Client: My target is a P-II family nitrogen regulator from Nitrososphaerota, with this sequence: MAGEKMNLPFEVSYSEKPSKQSKGMKRLAVIVKPENLDSMISSLREMGLEATIYDVRGAGKEKQRVASGRGSGTSDLGYTTRKVVATVVKSDDVDQVVEKMKTALAGDKAVVMISQVDDLVMI

The starting nanobody is: QLQLVESGGGLVQAGGSMRLSCAASATIFSLDLGWHRQAPGKQRELVAKIDFDDTDYDDSVKGRFTISRDNTKNTVYLQMNSLKVEDTAVYYCAASAVFSLSGPRWGQGTQVTVSS

Structure prediction before any mutation:
Amino acid sequence: MAGEKMNLPFEVSYSEKPSKQSKGMKRLAVIVKPENLDSMISSLREMGLEATIYDVRGAGKEKQRVASGRGSGTSDLGYTTRKVVATVVKSDDVDQVVEKMKTALAGDKAVVMISQVDDLVMI
Amino acid sequence: QLQLVESGGGLVQAGGSMRLSCAASATIFSLDLGWHRQAPGKQRELVAKIDFDDTDYDDSVKGRFTISRDNTKNTVYLQMNSLKVEDTAVYYCAASAVFSLSGPRWGQGTQVTVSS
Repeated sequence: MAGEKMNLPFEVSYSEKPSKQSKGMKRLAVIVKPENLDSMISSLREMGLEATIYDVRGAGKEKQRVASGRGSGTSDLGYTTRKVVATVVKSDDVDQVVEKMKTALAGDKAVVMISQVDDLVMI
Repeated sequence: QLQLVESGGGLVQAGGSMRLSCAASATIFSLDLGWHRQAPGKQRELVAKIDFDDTDYDDSVKGRFTISRDNTKNTVYLQMNSLKVEDTAVYYCAASAVFSLSGPRWGQGTQVTVSS
């Protein structure tokens, strides 16, 4: 059923690029602490890239808020404040852009989500 | 903000050659790049573009013009050979990130005049 199956794998032996893959693009979404936002945006601008910024909260750190269900009167699930900085780049550029992102973090750690972009259309 | 500056234009005899350069204020390795031109009284038209290793040319310049890039110098080039009077125009460099909310950036243009 899936259209991906008919779009078989491939082979670099194709002499013509399929229209669906003509751009070879990846979405990069890096999750950073708020204090690293400005340096991240500046680094992307140095590369001529534009980005979108999302205000998010991370969940998954253990804070032990309501161990017995009778804890404090307020429940704190340990949400952390983060920013997602997202852009789209050519697949060939991913490694260089990720390296620039690492430099912008100045030793802090971050998660970068990398996903395929089938098309990017201006309307 | 990305800035583009064209250079290399001028006066050249028909049949001659000329190379245009476009210097970018940011790294260009991730950008889509192209050259356009505008002759007097005509609309701006695409001349050549480069996307990854793929180049594409307007039919009127195929075989005579070559677009190339030097990522270490953040510069894109247009080598123009076998120039004709019809190639007389202001030539503009254009660049855009693949993802752009602001659209492509243009240089100020460089005049190319081909005399017979």

How does it sit on the target?

Consultant: The model finds no reliable placement for it, so it has no contacts we can trust. All structures and binding effects here are computed, and however reasonable they sound, none is a measurement. Residues are numbered sequentially along each chain, without an antibody numbering scheme.

Client: With that as the current lead, what does S30N in CDR1 do?

Consultant: It makes the nanobody less likely to bind, by the model. A longer, neutral amide replaces serine's small hydroxyl. Neither version has a dependable pose, so contacts cannot explain the drop.

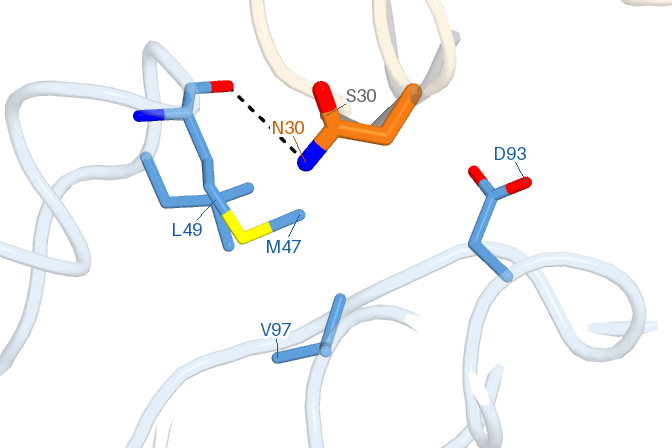
S30N near target M47, L49, D93 and V97, with the old side chain gray, the new one orange and target residues blue. These views use one predicted model apiece and draw its polar contacts as dashes; the description keeps to bonds found in a majority of the models.

Client: What about V98D/F99Y in CDR3?

Consultant: The calculation disfavors that pair. One swap puts a charge in place of a hydrophobic side chain, and the other adds a hydroxyl to a ring. The loop may need its nonpolar character, but the pose remains uncertain.

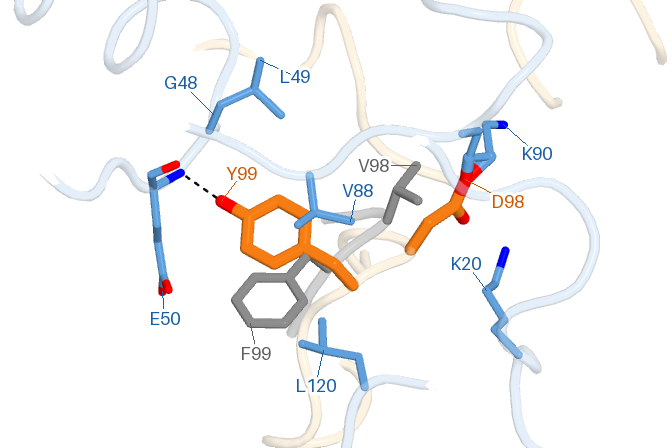
V98D/F99Y, with target E50, V88, K90 and L120.

Client: And S30D in CDR1?

Consultant: This design is favored and becomes the current lead. The nanobody now has a credible pose, in which its D30 lies against target K90 and D93 and makes a backbone hydrogen bond with K90. The nearby lysine may suit an acidic side chain, although D93 puts a like charge close by.

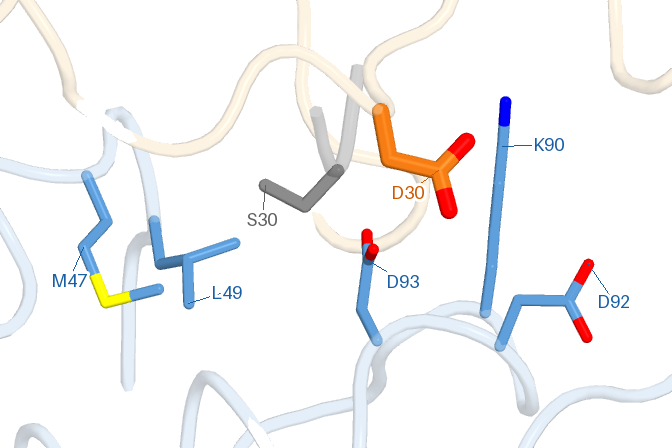
S30D beside target M47, L49, K90 and D93.

Client: Building on that, how does D32G/F99Y, in CDR1 and CDR3, fare?

Consultant: It is far less likely to bind, by the model. In the current lead, D32 forms salt bridges with target K20 and K90, while F99 rests on target E50, A51, T52, V88 and L120. Glycine cannot make those bridges, and tyrosine brings a hydroxyl to a partly hydrophobic patch. The pose becomes unreliable, and either swap could be responsible.

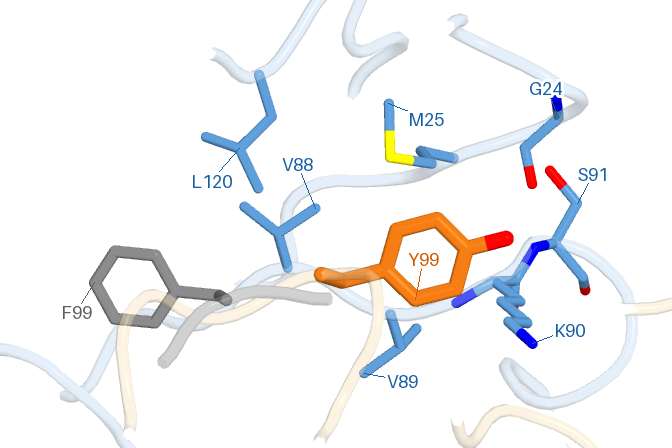
F99Y overlaid near target M25, V88, K90 and L120.

Client: What happens with S102H in CDR3?

Consultant: The calculation strongly disfavors it. Binder S102 holds target E50 through both backbone and side-chain hydrogen bonding, and with histidine no clear placement survives. The bulky ring probably cannot reproduce the close geometry of the hydroxyl.

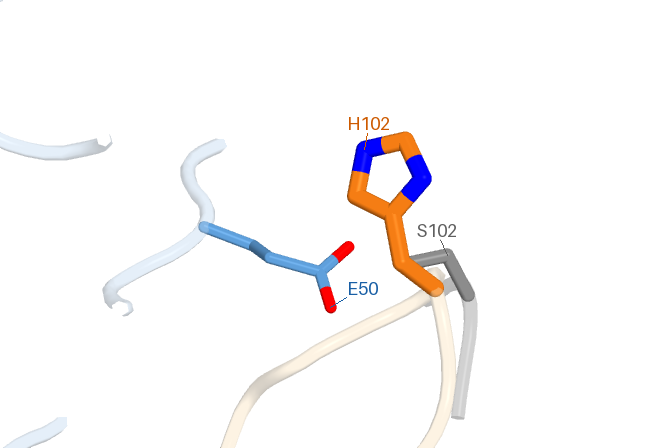
S102H overlaid beside target E50.

Client: How about L31D in CDR1 with S100T in CDR3?

Consultant: L31D/S100T is heavily disfavored. Binder L31 has a backbone hydrogen bond with target K90, and binder S100 hydrogen-bonds to target E50, but the variant has no settled pose. A third consecutive aspartate in CDR1 may concentrate too much charge, or threonine's methyl may crowd CDR3.

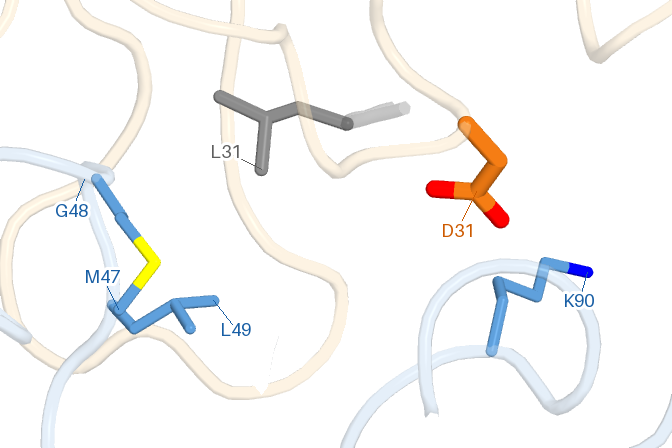
L31D with target M47, G48, L49 and K90.

Client: What does V98Y do on its own?

Consultant: Binding becomes much less likely, by the model. Binder V98 fits against target M25 and the strand residues V88, V89 and K90. With tyrosine the model cannot place the nanobody reliably, which suggests that a site suited to a compact hydrophobic group has no room for the ring.

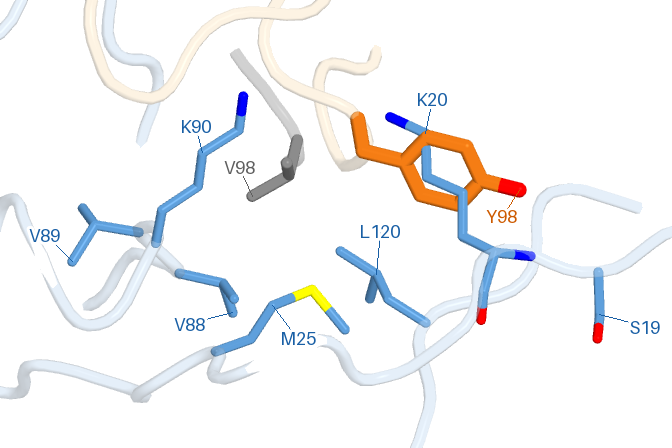
V98Y overlaid among target M25, V88, V89 and K90.

Client: And D30N/V98L?

Consultant: The calculation puts it far below the current lead. Asparagine removes the binder's charge beside target K90, while leucine lengthens the side chain facing target V88 and V89 and moves its branch point. Both look conservative, yet together they leave no trustworthy pose, and their effects cannot be separated.

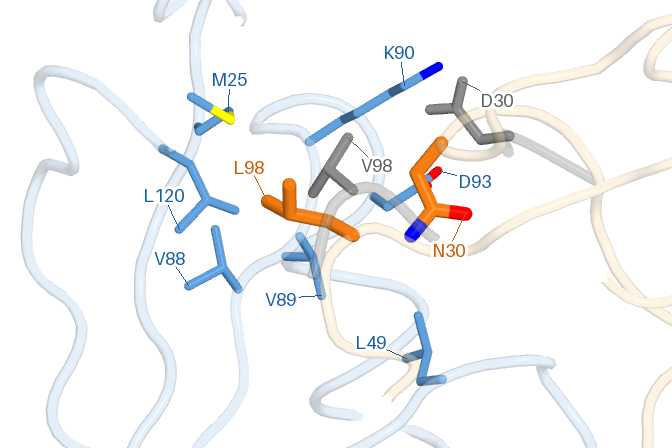
D30N/V98L overlaid near target V88, V89, K90 and D93.

Client: How does A26N, early in CDR1, compare?

Consultant: It is about as likely to bind, by the model, so the current lead stays. Binder A26 only grazes target E46 and M47, whereas asparagine lies against E46 and hydrogen-bonds to its backbone. The pose shifts, however, and binder L2 loses contact with target G48. The gain and loss may cancel.

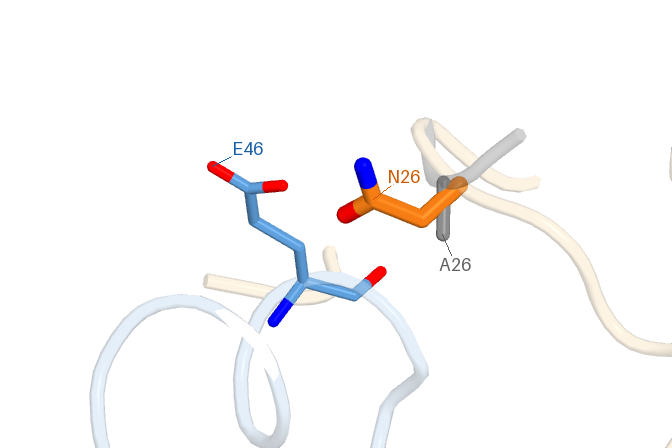
A26N next to target E46.

Client: What of I28M/S102R, in CDR1 and CDR3?

Consultant: That design is strongly disfavored. In the current lead, I28 leans on target M47 and S102 bonds to target E50; after the swaps, the placement is uncertain. Arginine might seem a natural partner for glutamate, but this result, like the histidine one, fits a need for something small there. The methionine could also contribute.

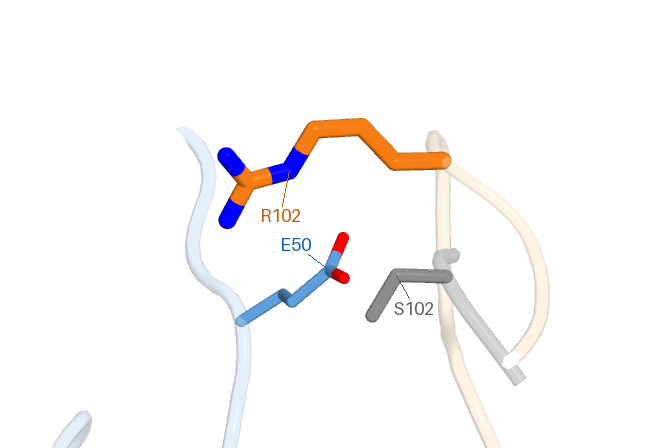
S102R with target E50.

Client: And D54T/A97L, in CDR2 and CDR3?

Consultant: By the model, it is far less likely to bind. Binder D54 makes a salt bridge with target K23, which threonine cannot keep. Binder A97 touches target L49, where leucine may be too large. No convincing pose remains to show which matters more.

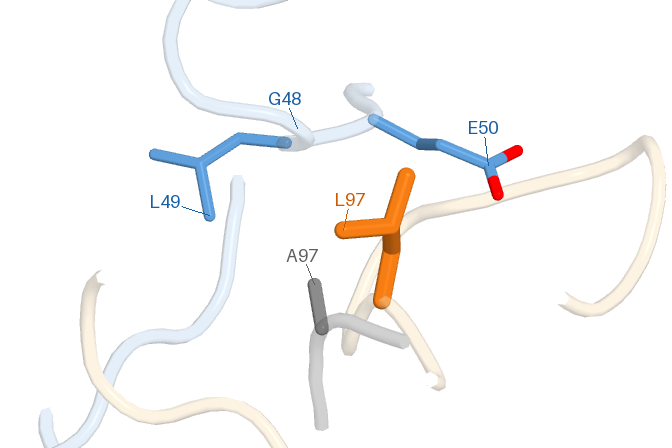
A97L overlaid near target G48, L49 and E50.

Client: What if that alanine shrinks, with A97G?

Consultant: The calculation disfavors it by a wide margin. Glycine removes the methyl group that meets target L49 and makes the backbone more flexible, and the pose is no longer well defined. Alanine plausibly supplies both a small hydrophobic contact and some stiffness for CDR3.

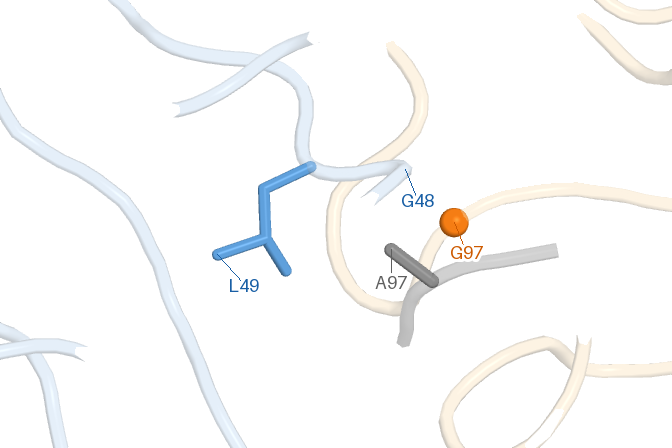
A97G beside target G48 and L49.

Client: How does F52G/S100N, in CDR2 and CDR3, come out?

Consultant: It is much more likely to bind, by the model, and becomes the current lead, with D30 retained. Binder F52 lies against target K23, M25 and K90, whereas glycine hardly reaches K90. Binder N100 gives up serine's hydrogen bond to target E50 and only brushes E50 and M122.

Both sites thus lose contact, but the pose shifts. Binder T27 gains hydrogen bonding to the backbone of target E46, and binder F29 reaches target V97. Binder R69 no longer sits near the like charge of target K90, while binder L2 and F99 let go of target G48 and L120, respectively. Removing the ring may let CDR1 settle against the target's helices, though neither swap can be credited alone.

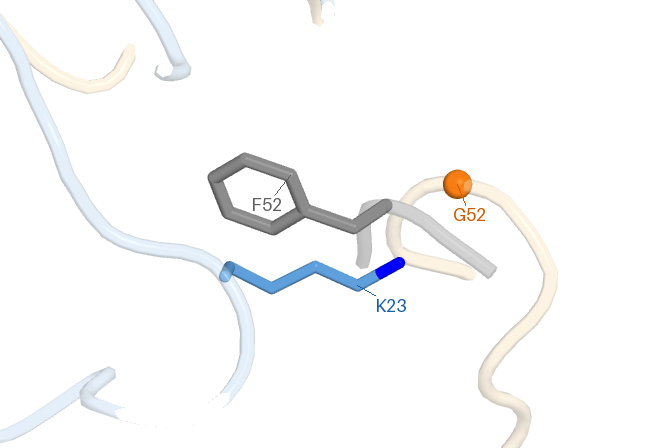
F52G near target K23.

Client: From there, what does F29L/D30N do in CDR1?

Consultant: It is sharply disfavored. Binder F29 spans target M47, D93, Q96 and V97, but leucine keeps only Q96. Binder N30 hydrogen-bonds to target D93 and Q96, giving up aspartate's contacts with L49, V89 and K90. Binder T27 also loses its bonds to target E46. New contacts, from binder T27 to target M47 and binder F99 to target T87 and L120, apparently do not compensate. The broad ring may anchor this loop, although the asparagine could share the blame.

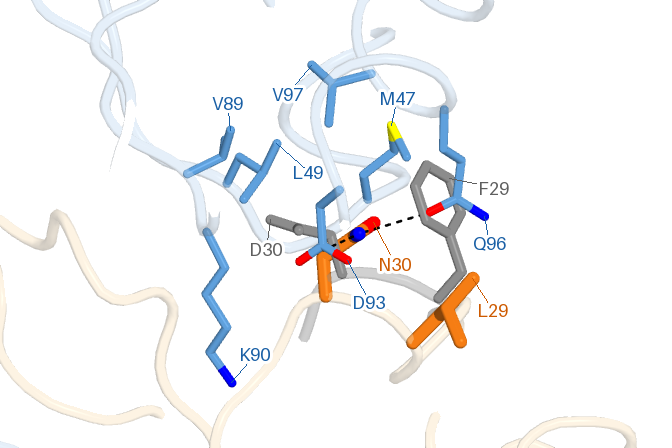
F29L/D30N among target M47, K90, D93, Q96 and V97.

Client: What about L101Y in CDR3?

Consultant: The calculation is essentially indifferent, so leucine stays. Both residues make a backbone hydrogen bond with target E50, and tyrosine adds a bond to target T52. Meanwhile binder N100 gains contact with E50 and binder F99 loses T52, which looks like an even trade.

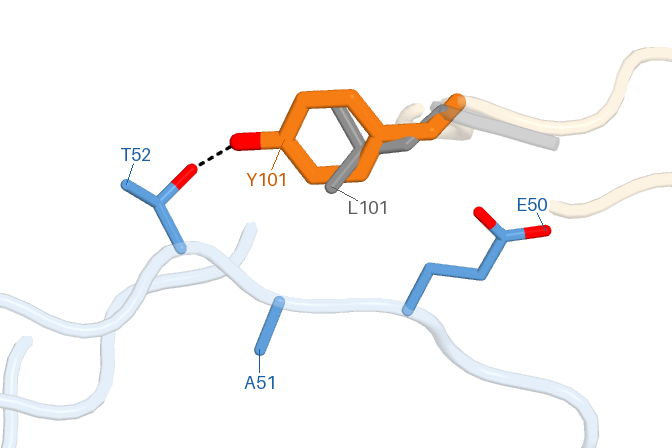
L101Y with target E50, A51 and T52.

Client: And L31I/L101V?

Consultant: The model rates it far less likely to bind. In the current lead, L31 rests on target G48 and L101 has that backbone bond with target E50; the variant cannot be placed with confidence. Both replacements branch right beside the backbone, which may distort the loops, but either could be the cause.

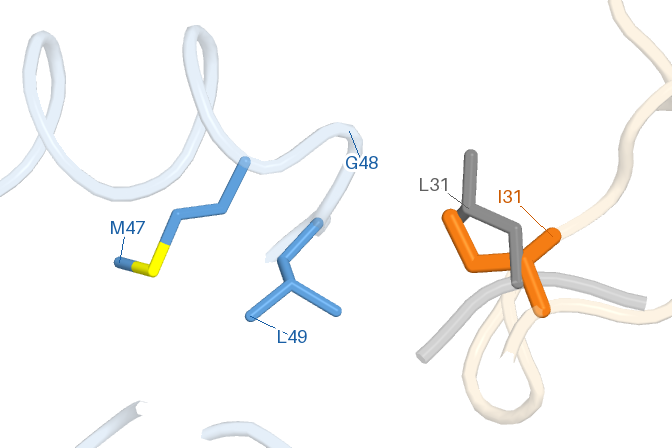
L31I beside target M47, G48 and L49.

Client: How does T27Y/D30S in CDR1 fare?

Consultant: It is favored by the calculation and takes over as the current lead. Binder Y27 keeps the backbone-to-backbone hydrogen bond with target E46, and trades threonine's side-chain bond for packing against target E46, M47 and K100. Binder position 30 returns to serine, which touches only target D93, losing L49, V89 and K90 but also the like-charge pairing.

As the pose shifts, binder F29 gains target K100, binder F99 regains target L120, and binder V98 leaves target M25. Since aspartate outranks serine in the starting design, either tyrosine outweighs a cost here or the shifted loop no longer benefits from the acid.

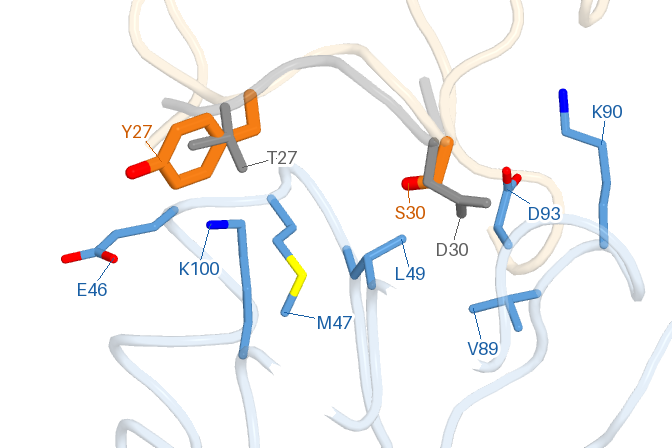
T27Y/D30S with target E46, M47, K90, D93 and K100.

Client: Which design ranks highest overall?

Consultant: That one, which differs from the start by T27Y/F52G/S100N and is far more likely to bind, by the model, with a confidently predicted interface. Its sequence is: QLQLVESGGGLVQAGGSMRLSCAASAYIFSLDLGWHRQAPGKQRELVAKIDGDDTDYDDSVKGRFTISRDNTKNTVYLQMNSLKVEDTAVYYCAASAVFNLSGPRWGQGTQVTVSS

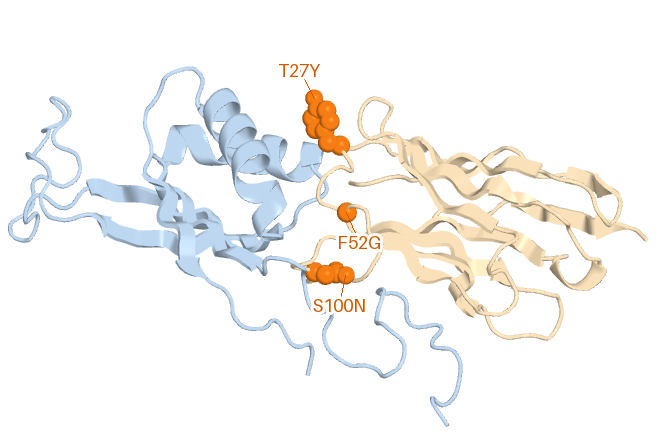
The whole complex, with the target pale blue, the binder pale orange and T27Y/F52G/S100N marked as orange spheres.

Client: So what does this target want from a binder?

Consultant: The predictions favor aromatic side chains at binder positions 27 and 29, covering the target's helical surface around M47, V97 and K100. In the top design, binder D32 and D51 also form salt bridges with target K90. Position 30 takes serine or aspartate depending on context, and G52 with N100 is favored as a pair.

In CDR3, the preference is for a close hydrophobic fit: A97 on target L49, V98 on the target strand from V88 to K90, and F99 across target A51, T52, V88 and L120. Target E50 takes a backbone hydrogen bond with binder position 101, where leucine or tyrosine serves, and bonds to the small S102. Binder P104 and W106 add packing at target P9.

The predictions argue against bulky replacements at binder positions 98 and 102, glycine at 97 and asparagine at 30. Designs that remove the acid at 32 or 54, or alter L31, are also disfavored, though only in paired swaps. An added hydrogen bond is no guarantee of a predicted gain, so judge each swap by the whole interface.